Interviewer: A tryptophan sits on a helix at this site on dimethylmenaquinone methyltransferase from Halobacteria, among leucines, threonines and acidic residues. The target sequence is: METLASDIEPVHSDCTFAGTVRTVVLDPSALWAPVQTLDTAHEDEVLVVDTNDNVEEAVWGELLSTYATAIGVRGMVTNGAVRDIAGVRDLGFPVFARAVTPHGPSGRDEVERNVPVTVGGTSIDSGDVLVGDESGVVAINRDAVEEVTTAAETVARTEREVDRLIDEGQSLEGAFDDAGMD

The starting design, a 74-residue minibinder, is: SEEEARETAEQIQTVKALIRRLLKQAREVDEELKEDDLDDEEREAKIEKLYSILEELLKALKRLVALKRKRRRQ

Modelled complex:
Amino acid sequence: METLASDIEPVHSDCTFAGTVRTVVLDPSALWAPVQTLDTAHEDEVLVVDTNDNVEEAVWGELLSTYATAIGVRGMVTNGAVRDIAGVRDLGFPVFARAVTPHGPSGRDEVERNVPVTVGGTSIDSGDVLVGDESGVVAINRDAVEEVTTAAETVARTEREVDRLIDEGQSLEGAFDDAGMD
Amino acid sequence: SEEEARETAEQIQTVKALIRRLLKQAREVDEELKEDDLDDEEREAKIEKLYSILEELLKALKRLVALKRKRRRQ
């Protein structure tokens, strides 16, 4: 279990997520790269985007956050830059980044998926679990998951029950009470 | 009500169909942009077309998010 470096920061105050990692290595590309980033993402995943610490152009913004929200992706984490912070905050989509910039993509079209990455000084693979809140991001590699899984299965079952109750129109506070958060 | 929930579900399906069409169009333009034989004018025109598609995609995605949130309240 490793904590990502503190220069990977939430871009708004409501950034809380947990999910299974899908990694992407991305040099910023022209206009399609944002959609290509989500091409293989699935519900309940978290995207980890490795820009090799390039912060000169944004690799994420409102379009990708809206798309990710619509398909059930739980958040994204990058060692790069992002933009459209007001729109991302209004949407409520969790984004953790090293920088914020208005500058858009420069037109390079290179994407690698599901390869090991290093983000926030931490080696991260697809299949790892990331958990993030206002204090930062913690990575749990899949080799360690079995030791954590007994406690995490109890927490995840409770979280899924809370999510189900929210879908039934209950308040978040009421959903916690019904799920019996022990 | 049941009628409101049915209407929302129908609107969701309509917006999903639009999103699928827009994604297909954007992918097609993106593939055309990879061609080596485009001159600068052709490339600029395709980039403008892609921007237009992405603007419509954002509108459709925002509507889908709003509809899914409305369904949860019903």

How do they meet?

Designer: The binder's first helix lies against that tryptophan, the target's Trp32, while its second runs along the target's Leu31, Leu63, Thr66, Tyr67 and Ala70. Every structure here, and every gain, loss or tie, is a computed estimate rather than a measurement.

Interviewer: Each variant builds on the running best, initially the starting design. What about the binder's Arg27 to Asn with Leu57 to Trp?

Designer: Arg27 forms a salt bridge with the target's Asp39, and Leu57 rests against its Leu63. This variant scores far below the start and has no reliable binding pose. Tryptophan may be too bulky for the leucine's space, though the two substitutions can't be separated.

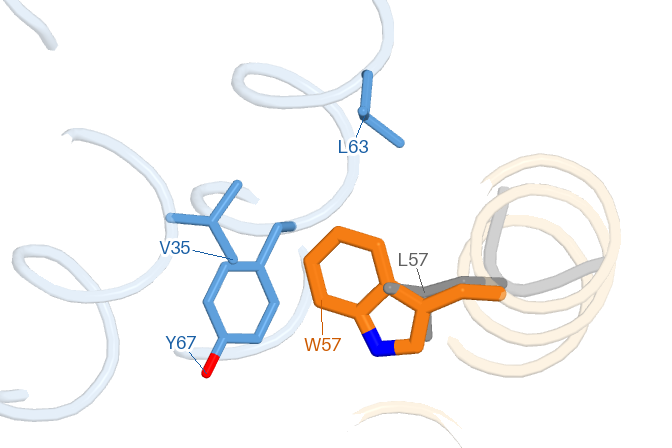
Leu57 to Trp beside the target's Val35, Leu63 and Tyr67, with the old side chain gray, the new one orange and target residues blue. Here and below, any dashes link polar atoms that lie close in one sampled model; some don't hold up in repeat predictions, and the text doesn't count them.

Interviewer: And Lys62 to Arg with Arg69 to Lys?

Designer: The binder's Lys62 pairs with the target's Glu62, and its Arg69 hydrogen-bonds to the backbone of the target's Leu91. The variant is far inferior by the score, and its placement is uncertain. Both charges survive, so side-chain reach or hydrogen-bond geometry probably matters at one position or both.

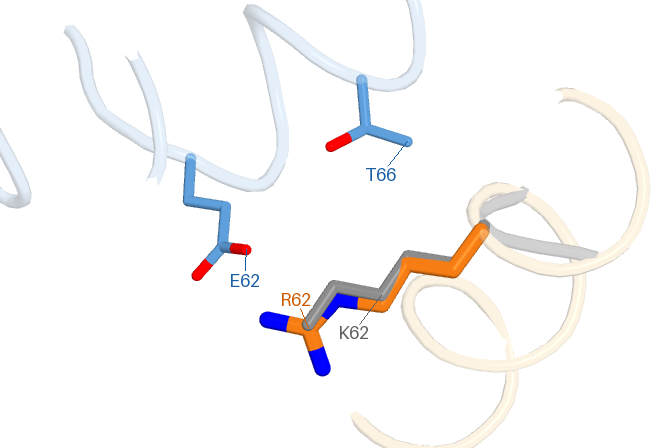
Lys62 to Arg, laid onto the earlier design's pose, with the target's Glu62 and Thr66.

Interviewer: What happens with Leu54 to Val and Arg72 to Lys?

Designer: Leu54 nestles among the target's Leu31, Trp32 and Leu63, while Arg72 has no lasting contact. The pair scores far below the running best, with no dependable pose. I suspect valine, which is shorter and less comfortable in a helix, cannot fill that hydrophobic patch.

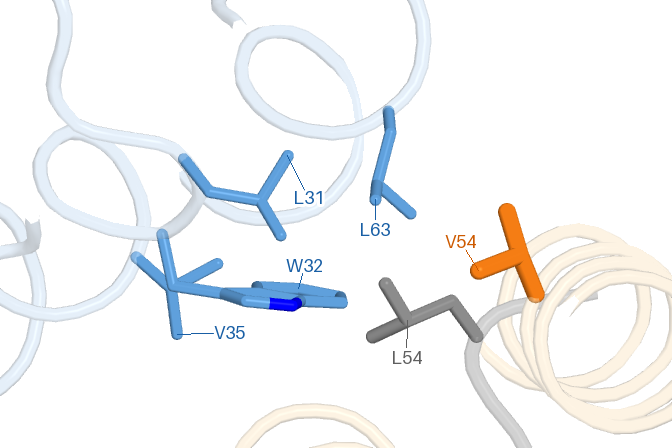
Leu54 to Val with the target's Leu31, Trp32, Val35 and Leu63.

Interviewer: Suppose Leu57 to Phe is the only substitution.

Designer: That replaces the leucine touching the target's Leu63. By the score it is far inferior, and the complex is no longer predicted with confidence. Phenylalanine is hydrophobic too, so shape is the likely issue: a rigid ring may not fit where leucine does.

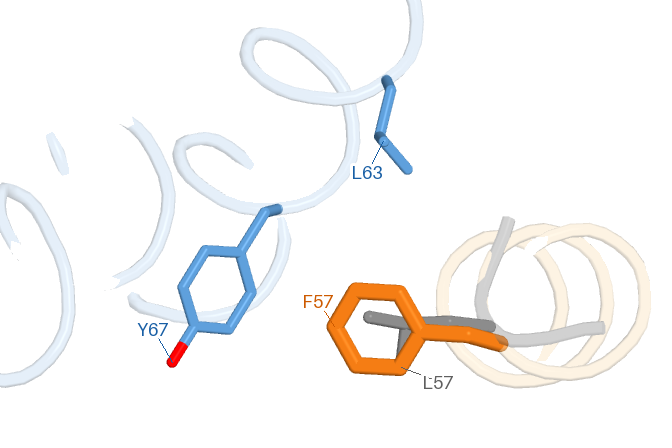
Leu57 to Phe near the target's Leu63 and Tyr67.

Interviewer: How does Arg69 to Pro fare?

Designer: The arginine supplies the hydrogen bond to the target's Leu91 backbone. Proline scores far below it and leaves the binding pose unresolved. It cannot donate that bond, and it may also distort the end of the binder's second helix.

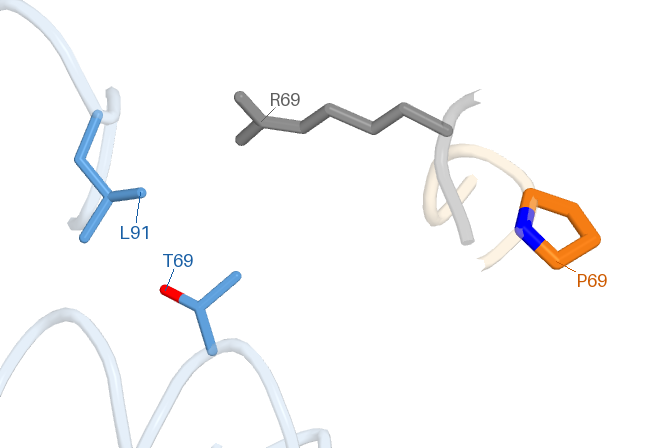
Arg69 to Pro with the target's Thr69 and Leu91.

Interviewer: Take Ala26 to Gln together with Leu61 to Ile.

Designer: Ala26 lies against the target's Trp32, and Leu61 against its Thr66 and Tyr67. The result is far inferior by the score, without a trustworthy pose. Glutamine could crowd the tryptophan, or isoleucine's branch near the backbone could disturb the packing.

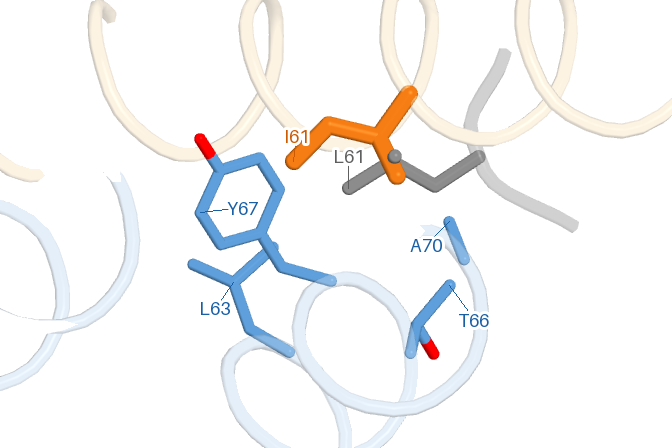
Leu61 to Ile among the target's Leu63, Thr66, Tyr67 and Ala70.

Interviewer: What about Leu58 to Trp with Arg69 to Tyr?

Designer: Leu58 contacts the target's Glu62, Leu63 and Thr66, and Arg69 reaches its Leu91 backbone. This scores far below the running best, and no clear docking arrangement emerges. Tryptophan may overfill a close fit, and tyrosine is unlikely to reproduce arginine's hydrogen bond.

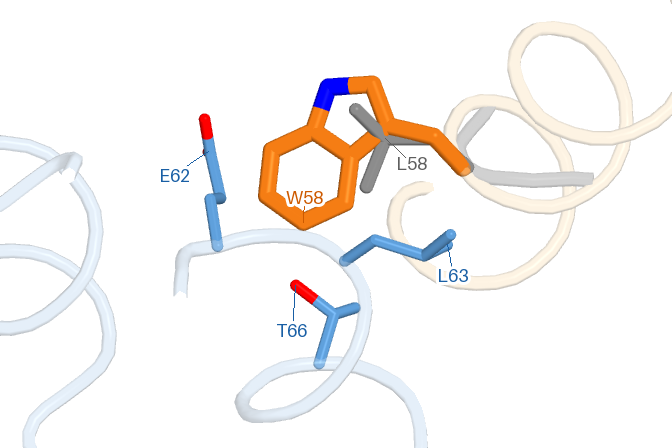
Leu58 to Trp, laid onto the earlier design's pose, with the target's Glu62, Leu63 and Thr66.

Interviewer: And Arg27 to Asp by itself?

Designer: That reverses the charge of the residue bridging to the target's Asp39. The variant is superior by the score and becomes the running best. Asp27 only grazes the target's Trp32 and Gln36, so the contacts don't explain the gain. The salt bridge is evidently dispensable in these predictions.

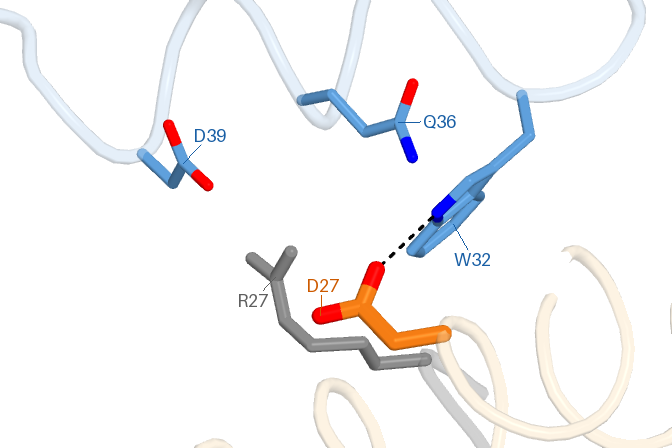
Arg27 to Asp with the target's Trp32, Gln36 and Asp39.

Interviewer: With Asp27 carried forward, what do Leu33 to Asp and Leu58 to His do?

Designer: In this design Leu33 makes a backbone hydrogen bond with the target's Arg108, and Leu58 is the residue against its Glu62, Leu63 and Thr66. The variant scores far below the running best and has no credible pose. Histidine, like tryptophan, may fit poorly in place of Leu58, while aspartate may destabilize the first helix.

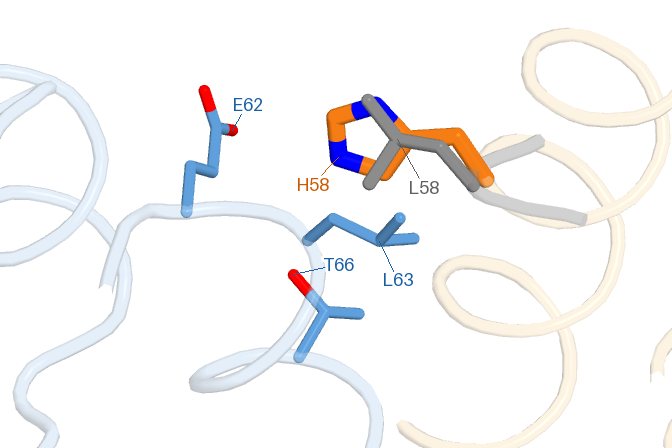
Leu58 to His beside the target's Glu62, Leu63 and Thr66.

Interviewer: How about Leu50 to Met with Leu54 to Met?

Designer: Leu50 touches the target's Leu31, and Leu54 now sits against its Trp32 and Leu63. The pair scores above the running best and takes its place. Met54 keeps those partners, and Met50 reaches Trp32 as well as Leu31. Elsewhere, the binder's Leu23 gains contact with the target's Tyr67, while its Lys34 stops packing against Arg108. Long, flexible methionines plausibly mold around the tryptophan, though neither can be credited alone.

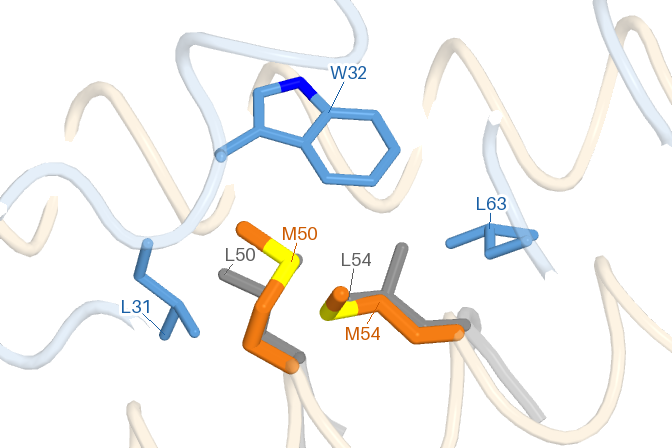
Leu50 to Met and Leu54 to Met with the target's Leu31, Trp32 and Leu63.

Interviewer: Building on the methionines, what of Asp27 to Gln and Tyr51 to Leu?

Designer: Here Asp27 hydrogen-bonds to the target's Trp32, and Tyr51 leans on its Leu31. By the score, the variant is far inferior. Gln27 and Leu51 merely brush those same partners. Aspartate may be better placed to accept a bond from the tryptophan's ring NH, and an aromatic ring may cover Leu31 more fully.

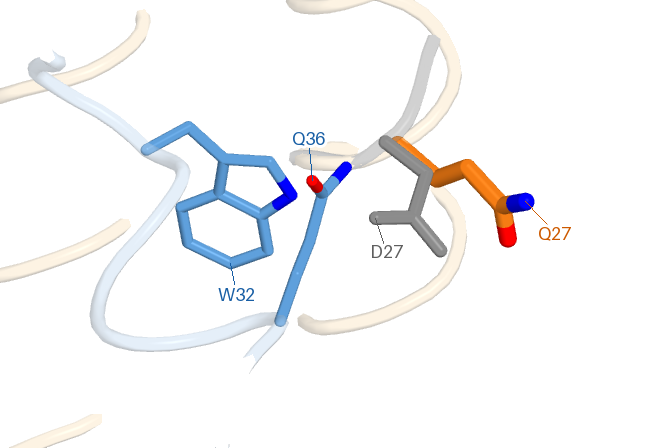
Asp27 to Gln near the target's Trp32 and Gln36.

Interviewer: And Ala26 to Asp with Lys62 to Leu?

Designer: Ala26 faces the target's Trp32, and Lys62 makes the salt bridge to its Glu62. This scores far below the running best, with no convincing pose. Aspartate would push a larger, charged group against the ring, and leucine cannot pair with glutamate, so either could be responsible.

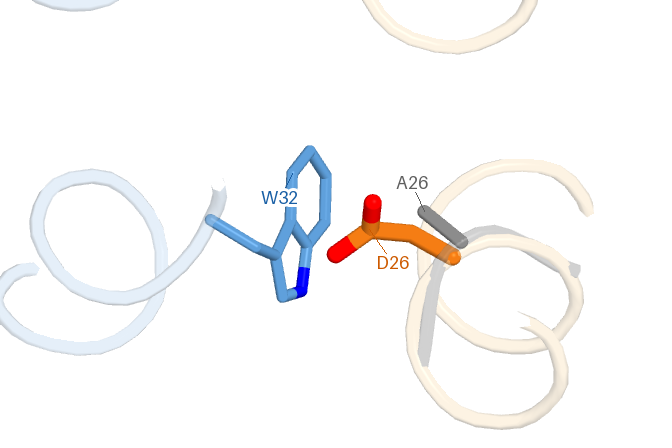
Ala26 to Asp, laid onto the earlier design's pose, beside the target's Trp32.

Interviewer: What comes of Lys34 to Asn with Tyr51 to Phe?

Designer: Lys34 hardly reaches the target's Arg108, and Tyr51 covers its Leu31. The variant scores about level with the running best, which stays unchanged. Asn34 lies against Arg108 and hydrogen-bonds to it, while Phe51 keeps the Leu31 contact. The tyrosine hydroxyl seems unnecessary, and an extra hydrogen bond need not improve a design.

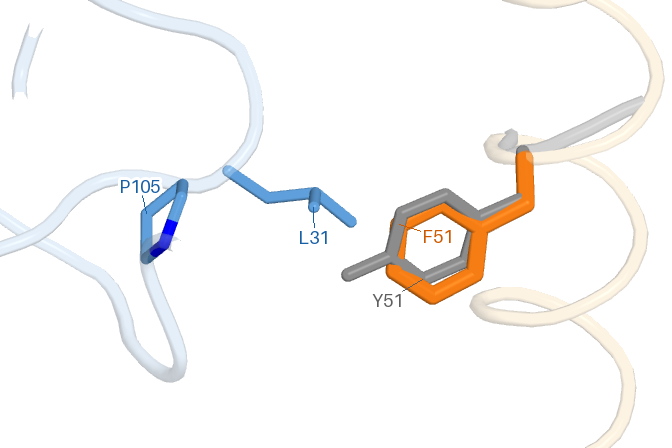
Tyr51 to Phe with the target's Leu31 and Pro105.

Interviewer: Consider Leu57 to Val with Arg69 to Gln.

Designer: Leu57 now touches both Trp32 and Leu63 on the target, and Arg69 still bonds to its Leu91 backbone. The variant is far inferior by the score, and its pose is doubtful. Valine may leave a gap where the aromatic rings seemed too big, and glutamine may fall short of that backbone.

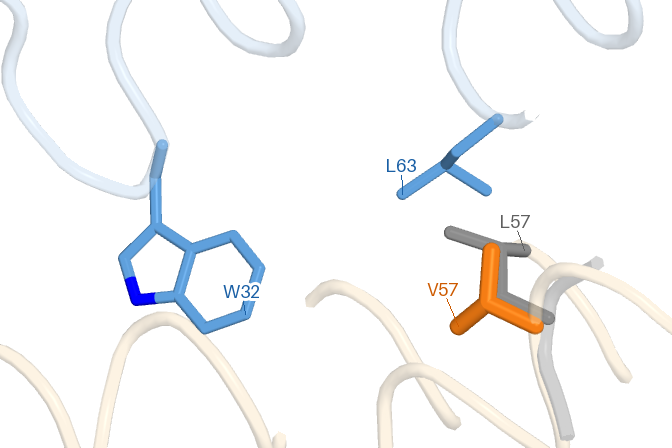
Leu57 to Val with the target's Trp32 and Leu63.

Interviewer: What about Ala26 to Gly with Tyr51 to Phe?

Designer: Alanine's methyl group meets the target's Trp32, and the tyrosine meets its Leu31. This variant scores above the running best and replaces it. Gly26 makes only faint contact with Trp32, and Phe51 stays on Leu31. The binder's Asp27 gains a hydrogen bond to the target's Gln36, although Asp27 and Asp30 now lie near like charges, the target's Asp39 and Asp109 respectively. Removing the methyl may let the helix settle differently around the tryptophan. Phe51 appeared in a neutral pair, which hints at glycine's role without isolating it.

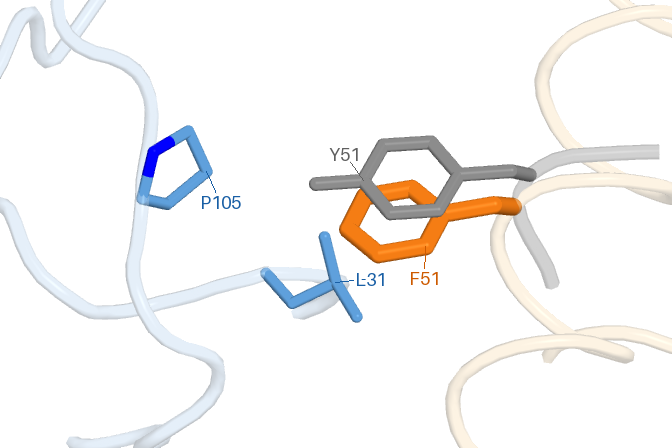
Tyr51 to Phe, from the variant with Gly26, beside the target's Leu31 and Pro105.

Interviewer: And Ser52 to Ala on that design?

Designer: Ser52 has no persistent contact with the target. The variant is roughly equal by the score, so serine stays. Alanine makes no steady contact either, which probably explains the tie.

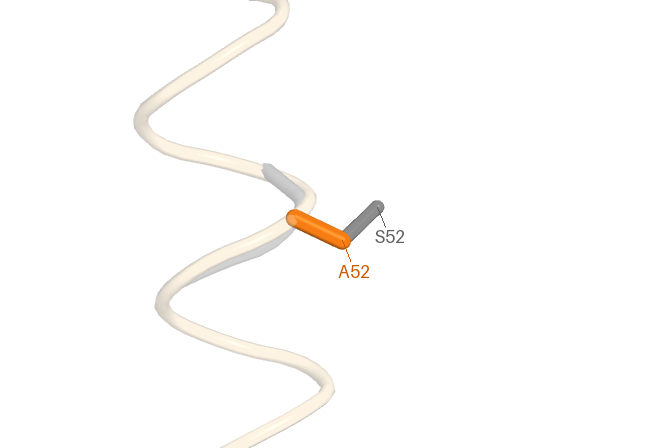
Ser52 to Ala, with no target residue close enough to be drawn.

Interviewer: Which design is best overall?

Designer: The one carrying Ala26 to Gly, Arg27 to Asp, Leu50 to Met, Tyr51 to Phe and Leu54 to Met. It scores far above the start, and its interface is confidently predicted.

Its sequence is: SEEEARETAEQIQTVKALIRRLLKQGDEVDEELKEDDLDDEEREAKIEKMFSIMEELLKALKRLVALKRKRRRQ

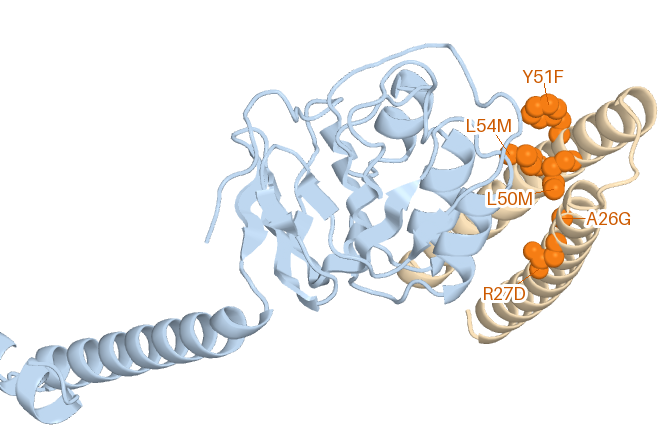
The whole final complex, with the target pale blue, the binder pale orange and side chains that differ from the start as orange spheres.

Interviewer: So what does this target want from a binder?

Designer: The predictions favor a close hydrophobic fit around the target's Leu31, Trp32 and Leu63, using methionines at binder positions 50 and 54, an aromatic ring at 51 and leucine at 57. On the first helix, they favor Leu23 against the target's Trp32 and Tyr67, a tiny residue at 26, and aspartate at 27 to hydrogen-bond with Trp32 and Gln36.

Further along, the binder's Leu58, Leu61, Leu64 and Val65 cover the target helix from Glu62 to Ala70. Its Lys62 pairs with Glu62, while its Lys68 and Arg69 bond to the target backbone at Ala70 and Leu91.

The predictions disfavor phenylalanine at 57 and proline at 69. With less certainty, since the substitutions come in pairs, they also argue against larger residues at 26, rings at 58, valine at 54 or 57, isoleucine at 61, and other replacements for Leu57, Lys62 or Arg69, even chemically similar ones.